Researcher: The surface this antibody Fv covers is a stretch of strands and neighbouring loops, rich in charged residues, on the small ribosomal subunit protein uS17 from the TACK group.

The target sequence is: MSLRKLPDYIVRDVNPPSSECNDKNCPWHGKINLRKGILEGEVISTKMTGTVTVLVEYLLYSKKYNRYERRRSKIHAHLPPCITVKEGDKVRIAEVRRLAKTVSHVVVGTLSKQS

The starting Fv is: VH: QVQLQESGPGLVAPSQSLSITCTVSGFSLINSGDNWVRQPPGKGLEWLGMIDYNDFTEYNSALKSRLSISKDNSKSQVFLKMNSLHTDDTARYYCAREYFSNMAYWGQGTTVTVSS VL: DIVLTQSPASLSASVGETVTITCRASGNIDKLLAWYQQKQGKSPQLLVYYASKLEDGVPSRFSGSGSGTQYSLKINSLQPDDFGSYYCQHYLSNPTFGGGTKLEIK

The two are predicted to dock like this:
């Protein structure tokens, strides 16, 4: 099965999937619509089947200190079966329709280290 | 491999300004930021500030009025400027690059002595 | 700003011993805590992130734990190369370092 053609900004520096899958929610093998919400982060938990927890960084305006501060947040992302990750891996995730109460992103893949 | 090297003046007089350059080589990282950390002789580490890939800067609140961090992406350099030096600003100054949220890559540091 | 208090400030131990270093935060940092090792005369090196995850290449005799405001670094079966200084650092917001723990050979 050929891989779905995805925009460069989504797949740049991303390792391709290691296998094929029949997951309709897979960005590579399914037909799920990927929204423009693209984030990178670190996998901090793989305990849930089919879902990973990803730590992401953002800027938060602090009214108390009248300035922006860097903050981190946890995002739950669907993990397609064709993508293997472990805790500590760096991944790209893409916003999708809500797949579960706390899941609105899908893992695109692990990020390759450039040297 | 990501490598960082600090270059600074060595000896500086009190009340003058300090300028240190960090030259970064190796691959460019998503969500990376470049931090400045100092260590006075025999003492612990003190974070000074950072600049990220979007030119957002943050500074140690106690030192903010004296610090300026900037960069030149075309030369892969990050700059620290500190004004109104005191003798207690004597320290080894490090630059450190984040890999995601953590300072994973450190330079060897450069020693700055503030003395008359 | 979050203040990190490390204890002990210094510690003497023999090769083969197990030691534990603690880091207490002035507020909840939600496991956004890293540990750094600084060998004498060298730059700091990242050991642990997210309270308990080992950086690549760090020996498994190092382990981190904790949540909320209380964190620790445990070093099993100390080796000669483990002596030096250890710093905790939070990254919930602007990072700050703990005061450090100097680990010396007995």
């Amino acid at each position: 099965m050929s891989l779905r053609k995805l925009p460069d900004y989504i797949v740049r520096d991303v390792n391709p999937p290691s296998s094929e899958c029949n997951d309709k929610n897979c960005p590579w093998h399914g037909k799920i619509n990927l929204r423009k919400g693209i984030l990178e982060g670190e996998v901090i938990s793989t305990k849930m089947t089919g879902t990973v927890t990803v730590l992401v960084e953002y800027l938060l305006y602090s009214k108390k200190y009248n300035r922006y501060e860097r903050r981190r947040s946890k995002i739950h992302a669907h993990l397609p079966p064709c993508i293997t990750v472990k805790e500590g891996d760096k991944v790209r995730i893409a916003e999708v329709r809500r797949l579960a109460k706390t899941v609105s992103h899908v893992v695109v893949g692990t990020l390759s280290k450039q040297s | 491999q990501v490598q960082l090297q600090e270059s600074g003046p060595g000896l500086v007089a009190p009340s003058q300004s300090l300028s240190i350059t960090c030259t970064v080589s190796g691959f460019s990282l998503i969500n990376s930021g470049d931090n400045w950390v100092r260590q006075p002789p025999g003492k612990g580490l003190e974070w000074l500030g950072m600049i990220d890939y979007n030119d957002f800067t943050e500074y140690n609140s106690a030192l903010k009025s004296r610090l300026s961090i900037s960069k030149d992406n075309s030369k892969s350099q990050v700059f620290l400027k500190m004004n109104s030096l005191h003798t207690d600003d004597t320290a080894r100054y490090y630059c450190a690059r984040e890999y995601f949220s953590n300072m994973a890559y450190w330079g060897q540091g450069t020693t700055v002595t503030v003395s008359s | 700003d979050i203040v990190l208090t490390q204890s002990p400030a210094s510690l003497s131990a023999s090769v083969g011993e197990t030691v534990t270093i603690t880091c207490r935060a002035s507020g909840n940092i939600d496991k956004l805590l890293a540990w750094y090792q600084q060998k004498q005369g060298k730059s700091p090196q990242l050991l642990v992130y997210y309270a308990s995850k080992l950086e690549d290449g760090v020996p498994s005799r190092f382990s981190g734990s904790g949540s909320g405001t209380q964190y620790s670094l445990k070093i099993n079966s100390l080796q000669p190369d483990d002596f030096g200084s250890y710093y905790c650092q939070h990254y919930l917001s602007n990072p700050t370092f703990g005061g450090g723990t100097k680990l010396e050979i007995k």

Modeller: Structures and outcomes here are all model predictions, untested by experiment. Numbering runs sequentially along each chain. Binder residues are labelled heavy-chain or light-chain, and the rest are the target's. Each mutant is compared with the template, the best design so far.

Researcher: Would heavy-chain F27→N disrupt binding?

Modeller: Yes, severe disruption is predicted. In the template, this CDR-H1 ring rests against Q114 and S115 at the target's C-terminus. The mutant has no reliable pose, so the size of the loss goes unexplained.

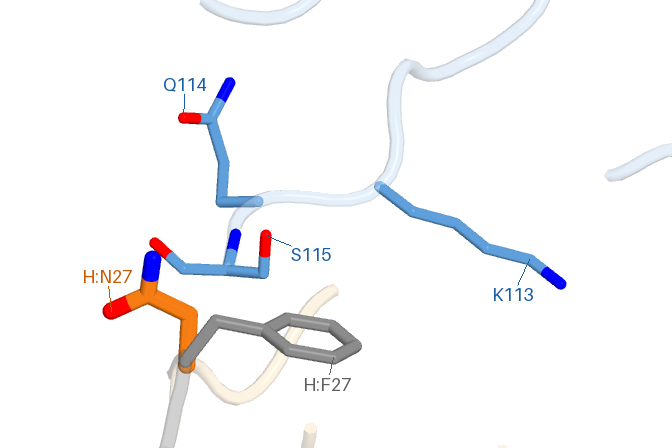
Heavy-chain F27→N laid onto the earlier pose near K113, Q114 and S115, with the old side chain gray, the new one orange and target residues blue. Throughout, dashed lines are the polar contacts of just the one model drawn; the text follows the consensus of the predictions, so the two can differ.

Researcher: Is heavy-chain F56→R + E98→L expected to increase affinity?

Modeller: No, a large decrease is expected. Heavy-chain F56, in CDR-H2, lies against L59, Y68 and R70, while heavy-chain E98, in CDR-H3, forms a salt bridge with R70. Adding positive charge and removing an acid near that arginine plausibly hurts, but the mutant cannot be placed confidently, and neither mutation can be blamed alone.

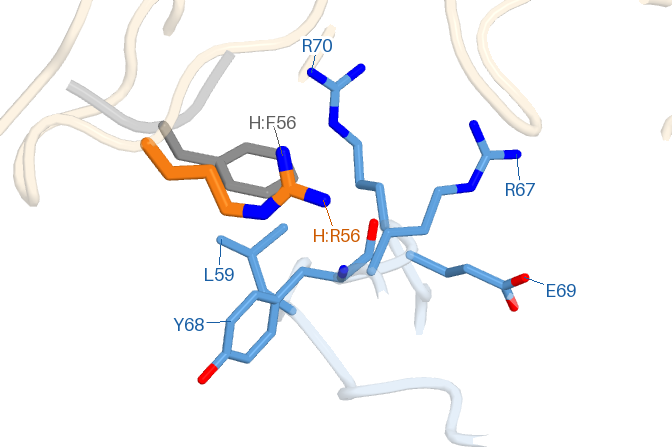
Heavy-chain F56→R with L59, R67, Y68 and R70.

Researcher: Is heavy-chain Y99→W bad news for binding?

Modeller: No, good news: predicted binding rises. The CDR-H3 tyrosine leans on K90, whereas tryptophan also reaches L111, S112 and K113. Its broader ring probably covers more of the leucine and the lysines' hydrocarbon stems. Light-chain E55 also gains a salt bridge with K113. This mutant becomes the template.

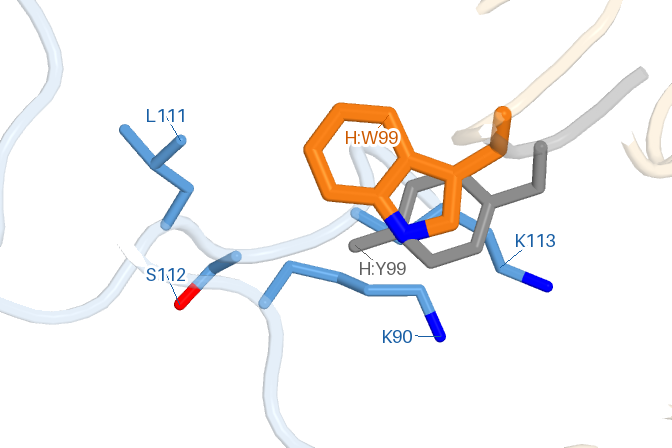
Heavy-chain Y99→W with K90, L111, S112 and K113.

Researcher: How does light-chain K53→I stack up against the template?

Modeller: Far ahead in predicted binding. This CDR-L2 position trades a salt bridge with E87 for packing against E87 and G88. Exposed salt bridges often contribute little, so a snug nonpolar fit may be worth more. Nearby, light-chain Y49 gains a hydrogen bond to K90, although heavy-chain S101 loses one to R72. The isoleucine is carried forward.

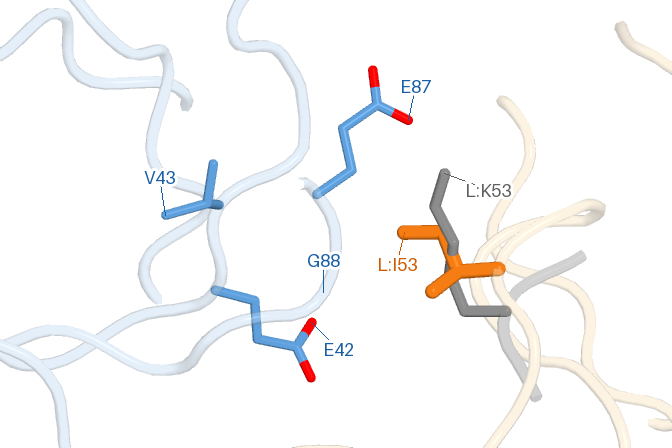
Light-chain K53→I with E42, V43, E87 and G88.

Researcher: Does heavy-chain Y53→S + light-chain L92→Y disrupt association?

Modeller: No, predicted association is about the same. Heavy-chain position 53, in CDR-H2, has no stable contact with either side chain. Light-chain L92, in CDR-L3, hydrogen-bonds to R72 through its backbone, while the tyrosine only grazes R70 and R72. Neither side chain seems to contribute much, and the template stays.

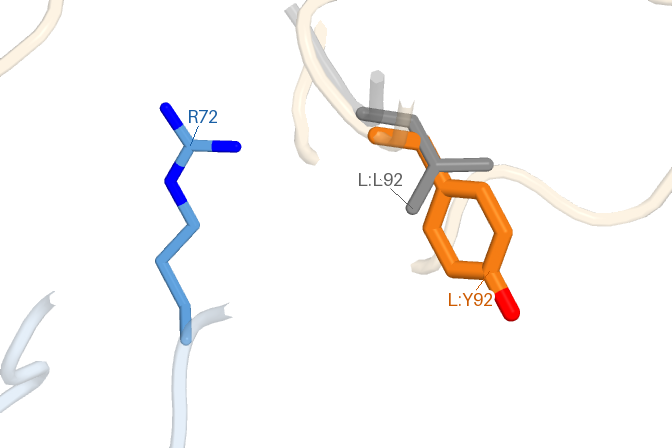
Light-chain L92→Y beside R72.

Researcher: Is the heavy-chain F100→L mutant a poorer binder than the template?

Modeller: Yes, it is predicted to be poorer. The CDR-H3 phenylalanine spreads over E40, G41, E42 and K90, but leucine keeps only E40 and K90. Glycine leaves the strand's backbone exposed, which probably suits a flat ring. Light-chain Y49 also loses its hydrogen bond to K90. The phenylalanine stays.

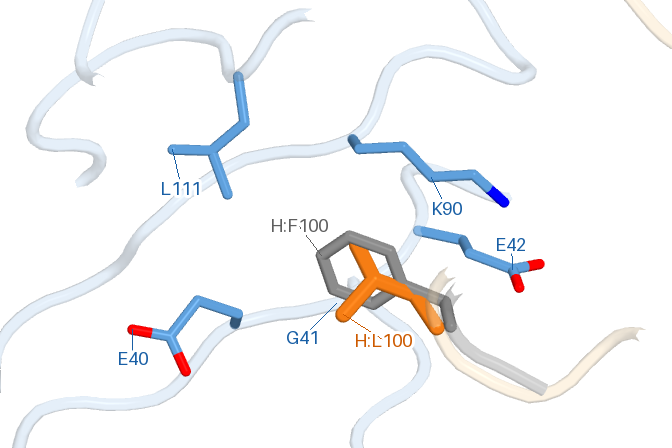
Heavy-chain F100→L with E40, G41, E42 and K90.

Researcher: Would heavy-chain D52→Y + light-chain Y49→T disrupt binding?

Modeller: No, the pair enhances predicted binding. The CDR-H2 aspartate has no lasting contact, whereas tyrosine settles against L59 and R70, and heavy-chain F56 exchanges L59 for R67. In the light-chain framework, threonine gives up the old tyrosine's hydrogen bonds to K90 and the G88 backbone and bonds to E42 instead. Either change could drive the gain, and both enter the template.

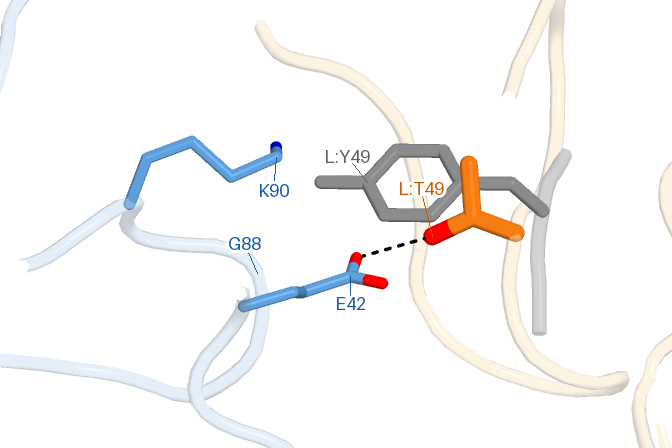
Light-chain Y49→T with E42, G88 and K90.

Researcher: Is light-chain L92→E expected to increase affinity?

Modeller: No real change is expected. Leucine and glutamate both just brush R72, and no salt bridge forms. An opposite charge nearby is apparently not enough, so the leucine remains.

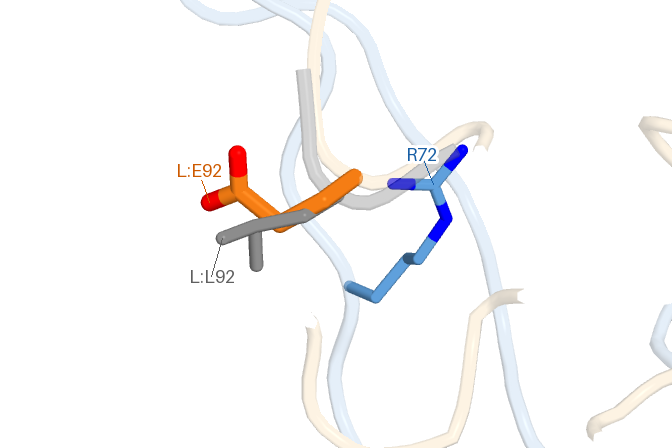
Light-chain L92→E beside R72.

Researcher: Is light-chain E55→D bad news for binding?

Modeller: No, the prediction is neutral. Both acids form a salt bridge from CDR-L2 to K113, whose flexible side chain can presumably accommodate the shorter partner. The template keeps glutamate.

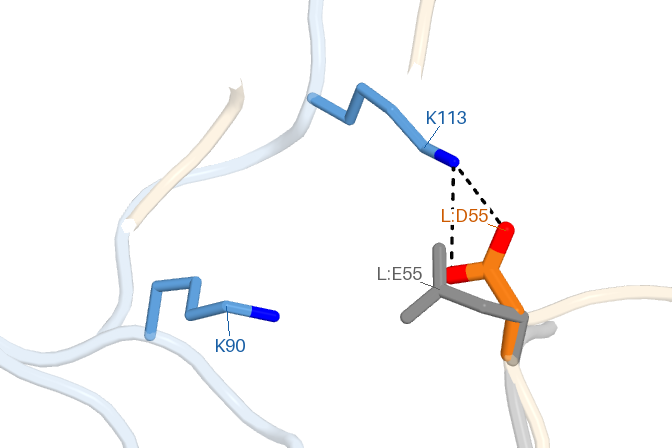
Light-chain E55→D with K90 and K113.

Researcher: How does heavy-chain F27→N + light-chain Y50→K compare with the template?

Modeller: Far behind in predicted binding. Light-chain Y50, in CDR-L2, sits against I44 and L55 and hydrogen-bonds to K74. Lysine abandons these for a salt bridge with E42. The pose shifts, with heavy-chain position 27 moving from Q114 to D13 and light-chain D30 losing its salt bridge with K74. Uncovering the hydrophobic patch could be costly, but the asparagine already fares badly alone, so the lysine's share is unclear. Neither is kept.

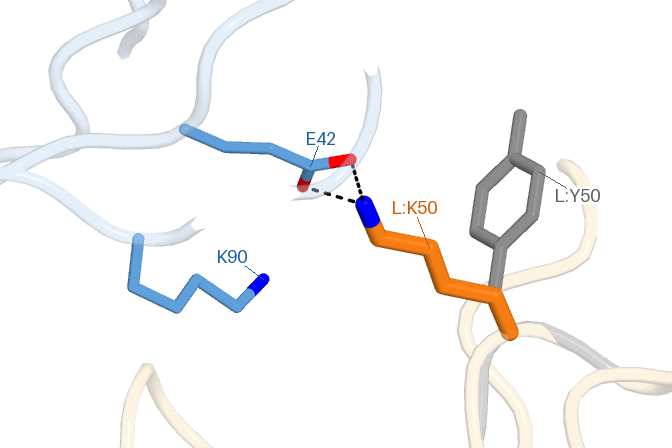
Light-chain Y50→K with E42 and K90, the old binder laid onto the new pose.

Researcher: Does heavy-chain N31→P disrupt association?

Modeller: No, association looks unaffected in the prediction. The CDR-H1 asparagine only skims E40, and proline makes no persistent contact. Heavy-chain V2 and Y105 lose hydrogen bonds to the target's tail at no evident cost. The template is unchanged.

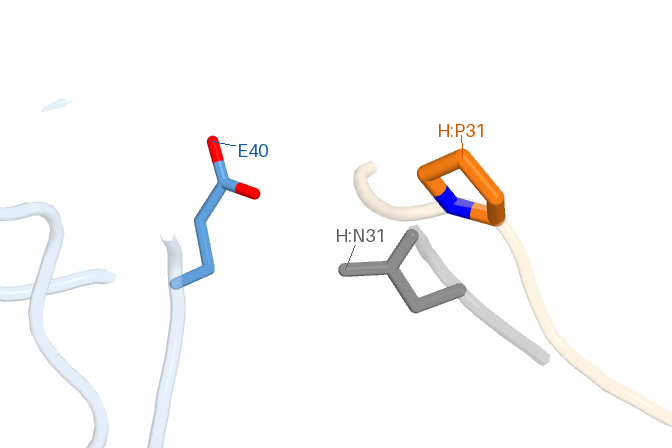
Heavy-chain N31→P near E40.

Researcher: Is heavy-chain N54→D a poorer binder than the template?

Modeller: Yes, poorer by prediction. The CDR-H2 asparagine lightly touches L59 and Y68, the aspartate only L59, and heavy-chain F56 loses its contact with R67. An unpaired charge beside a hydrophobic patch may be unfavourable, though such faint contacts explain little. The asparagine stays.

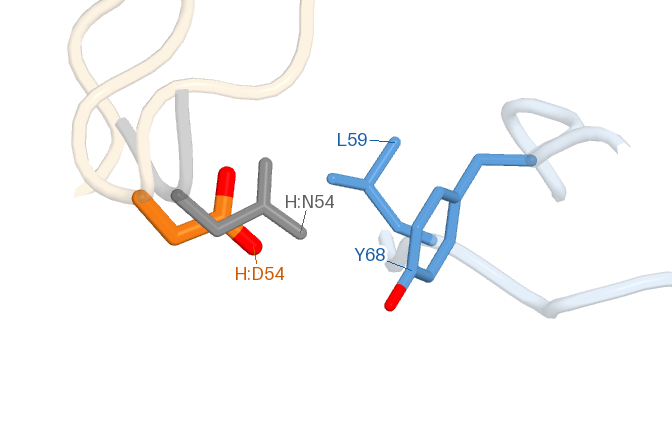
Heavy-chain N54→D with L59 and Y68.

Researcher: Would heavy-chain E98→S disrupt binding?

Modeller: Yes, predicted binding weakens. The glutamate pairs with R70, despite lying close to the like-charged E57. Serine holds no regular contact, and heavy-chain M50 also comes away from R70. The salt bridge seems to outweigh the repulsion, consistent with the earlier double mutant that removed this acid. The glutamate is retained.

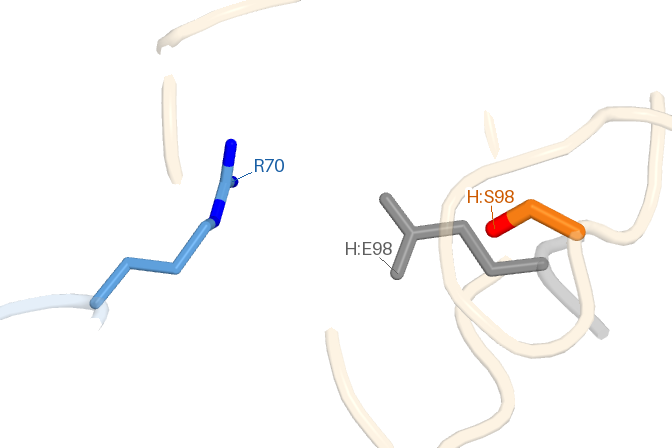
Heavy-chain E98→S beside R70.

Researcher: Is heavy-chain F27→L expected to increase affinity?

Modeller: No, it is expected to stay about level. Phenylalanine rests on Q114, which leucine scarcely reaches. That packing therefore seems dispensable in this template, and its loss alone is an unlikely explanation for the asparagine result. The template stands.

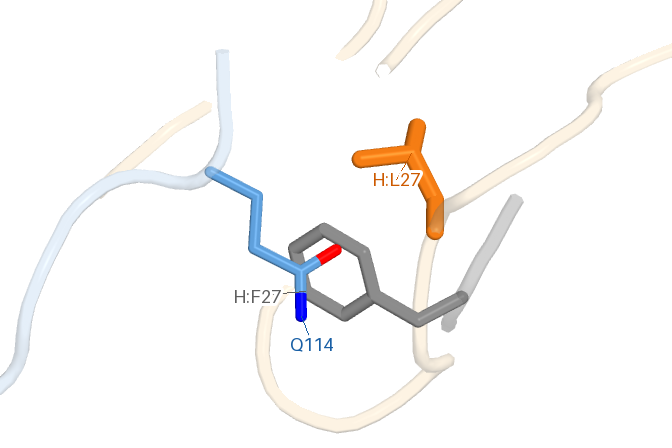
Heavy-chain F27→L beside Q114.

Researcher: Is heavy-chain F27→T + I30→Y bad news for binding?

Modeller: No, it is neutral news in the prediction. Threonine makes only glancing contact with Q114. Also in CDR-H1, the tyrosine keeps isoleucine's contact with L111, adds E40 and hydrogen-bonds to R92, while light-chain D30 loses its salt bridge with K74. Gains and losses may cancel, and neither mutation is adopted.

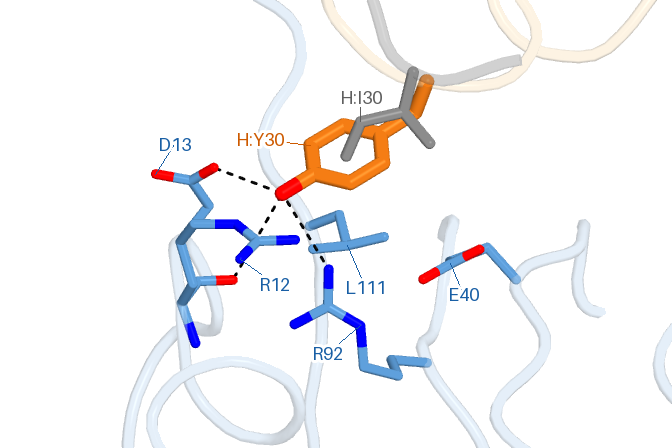
Heavy-chain I30→Y with E40, R92 and L111.

Researcher: Which design is best overall?

Modeller: The one carrying heavy-chain D52→Y + Y99→W and light-chain Y49→T + K53→I. It is predicted to bind far better than the starting Fv, with a confidently modelled interface.

Its sequence is: VH: QVQLQESGPGLVAPSQSLSITCTVSGFSLINSGDNWVRQPPGKGLEWLGMIYYNDFTEYNSALKSRLSISKDNSKSQVFLKMNSLHTDDTARYYCAREWFSNMAYWGQGTTVTVSS VL: DIVLTQSPASLSASVGETVTITCRASGNIDKLLAWYQQKQGKSPQLLVTYASILEDGVPSRFSGSGSGTQYSLKINSLQPDDFGSYYCQHYLSNPTFGGGTKLEIK

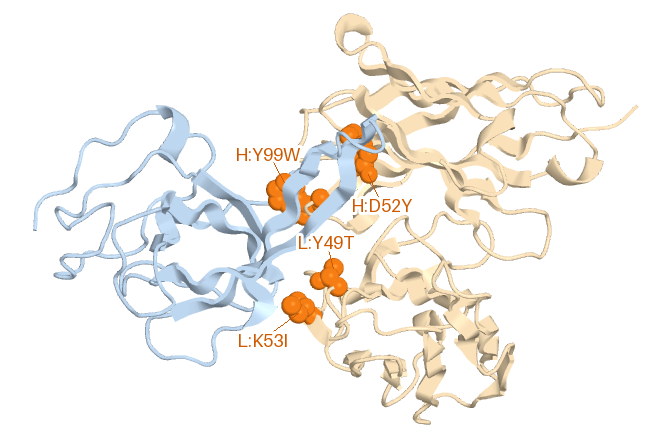
The final complex, with the target pale blue, the binder pale orange and side chains that differ from the start as orange spheres.

Researcher: What does this target want from a binder?

Modeller: The predictions favour broad nonpolar contact, even on this charged surface. That means large aromatics in CDR-H3, with heavy-chain W99 over K90 and L111 to K113, and heavy-chain F100 over E40 and G41. Light-chain position 53 does much better with isoleucine than lysine, sitting against I44, E87 and G88.

Heavy-chain Y52 on L59 and R70 and light-chain T49 at E42 are favoured as a pair. Heavy-chain F56 and light-chain Y50 look worth keeping as aromatics, although neither is tested alone. Heavy-chain position 98 prefers an acid to pair with R70, and either acid at light-chain position 55 serves K113. Light-chain position 92 and heavy-chain position 31 tolerate the changes tried.

The predictions disfavour asparagine at heavy-chain position 27, aspartate at heavy-chain position 54, shrinking heavy-chain F100 to leucine and removing the acid at heavy-chain position 98. More tentatively, they argue against replacing interface aromatics with positive charges.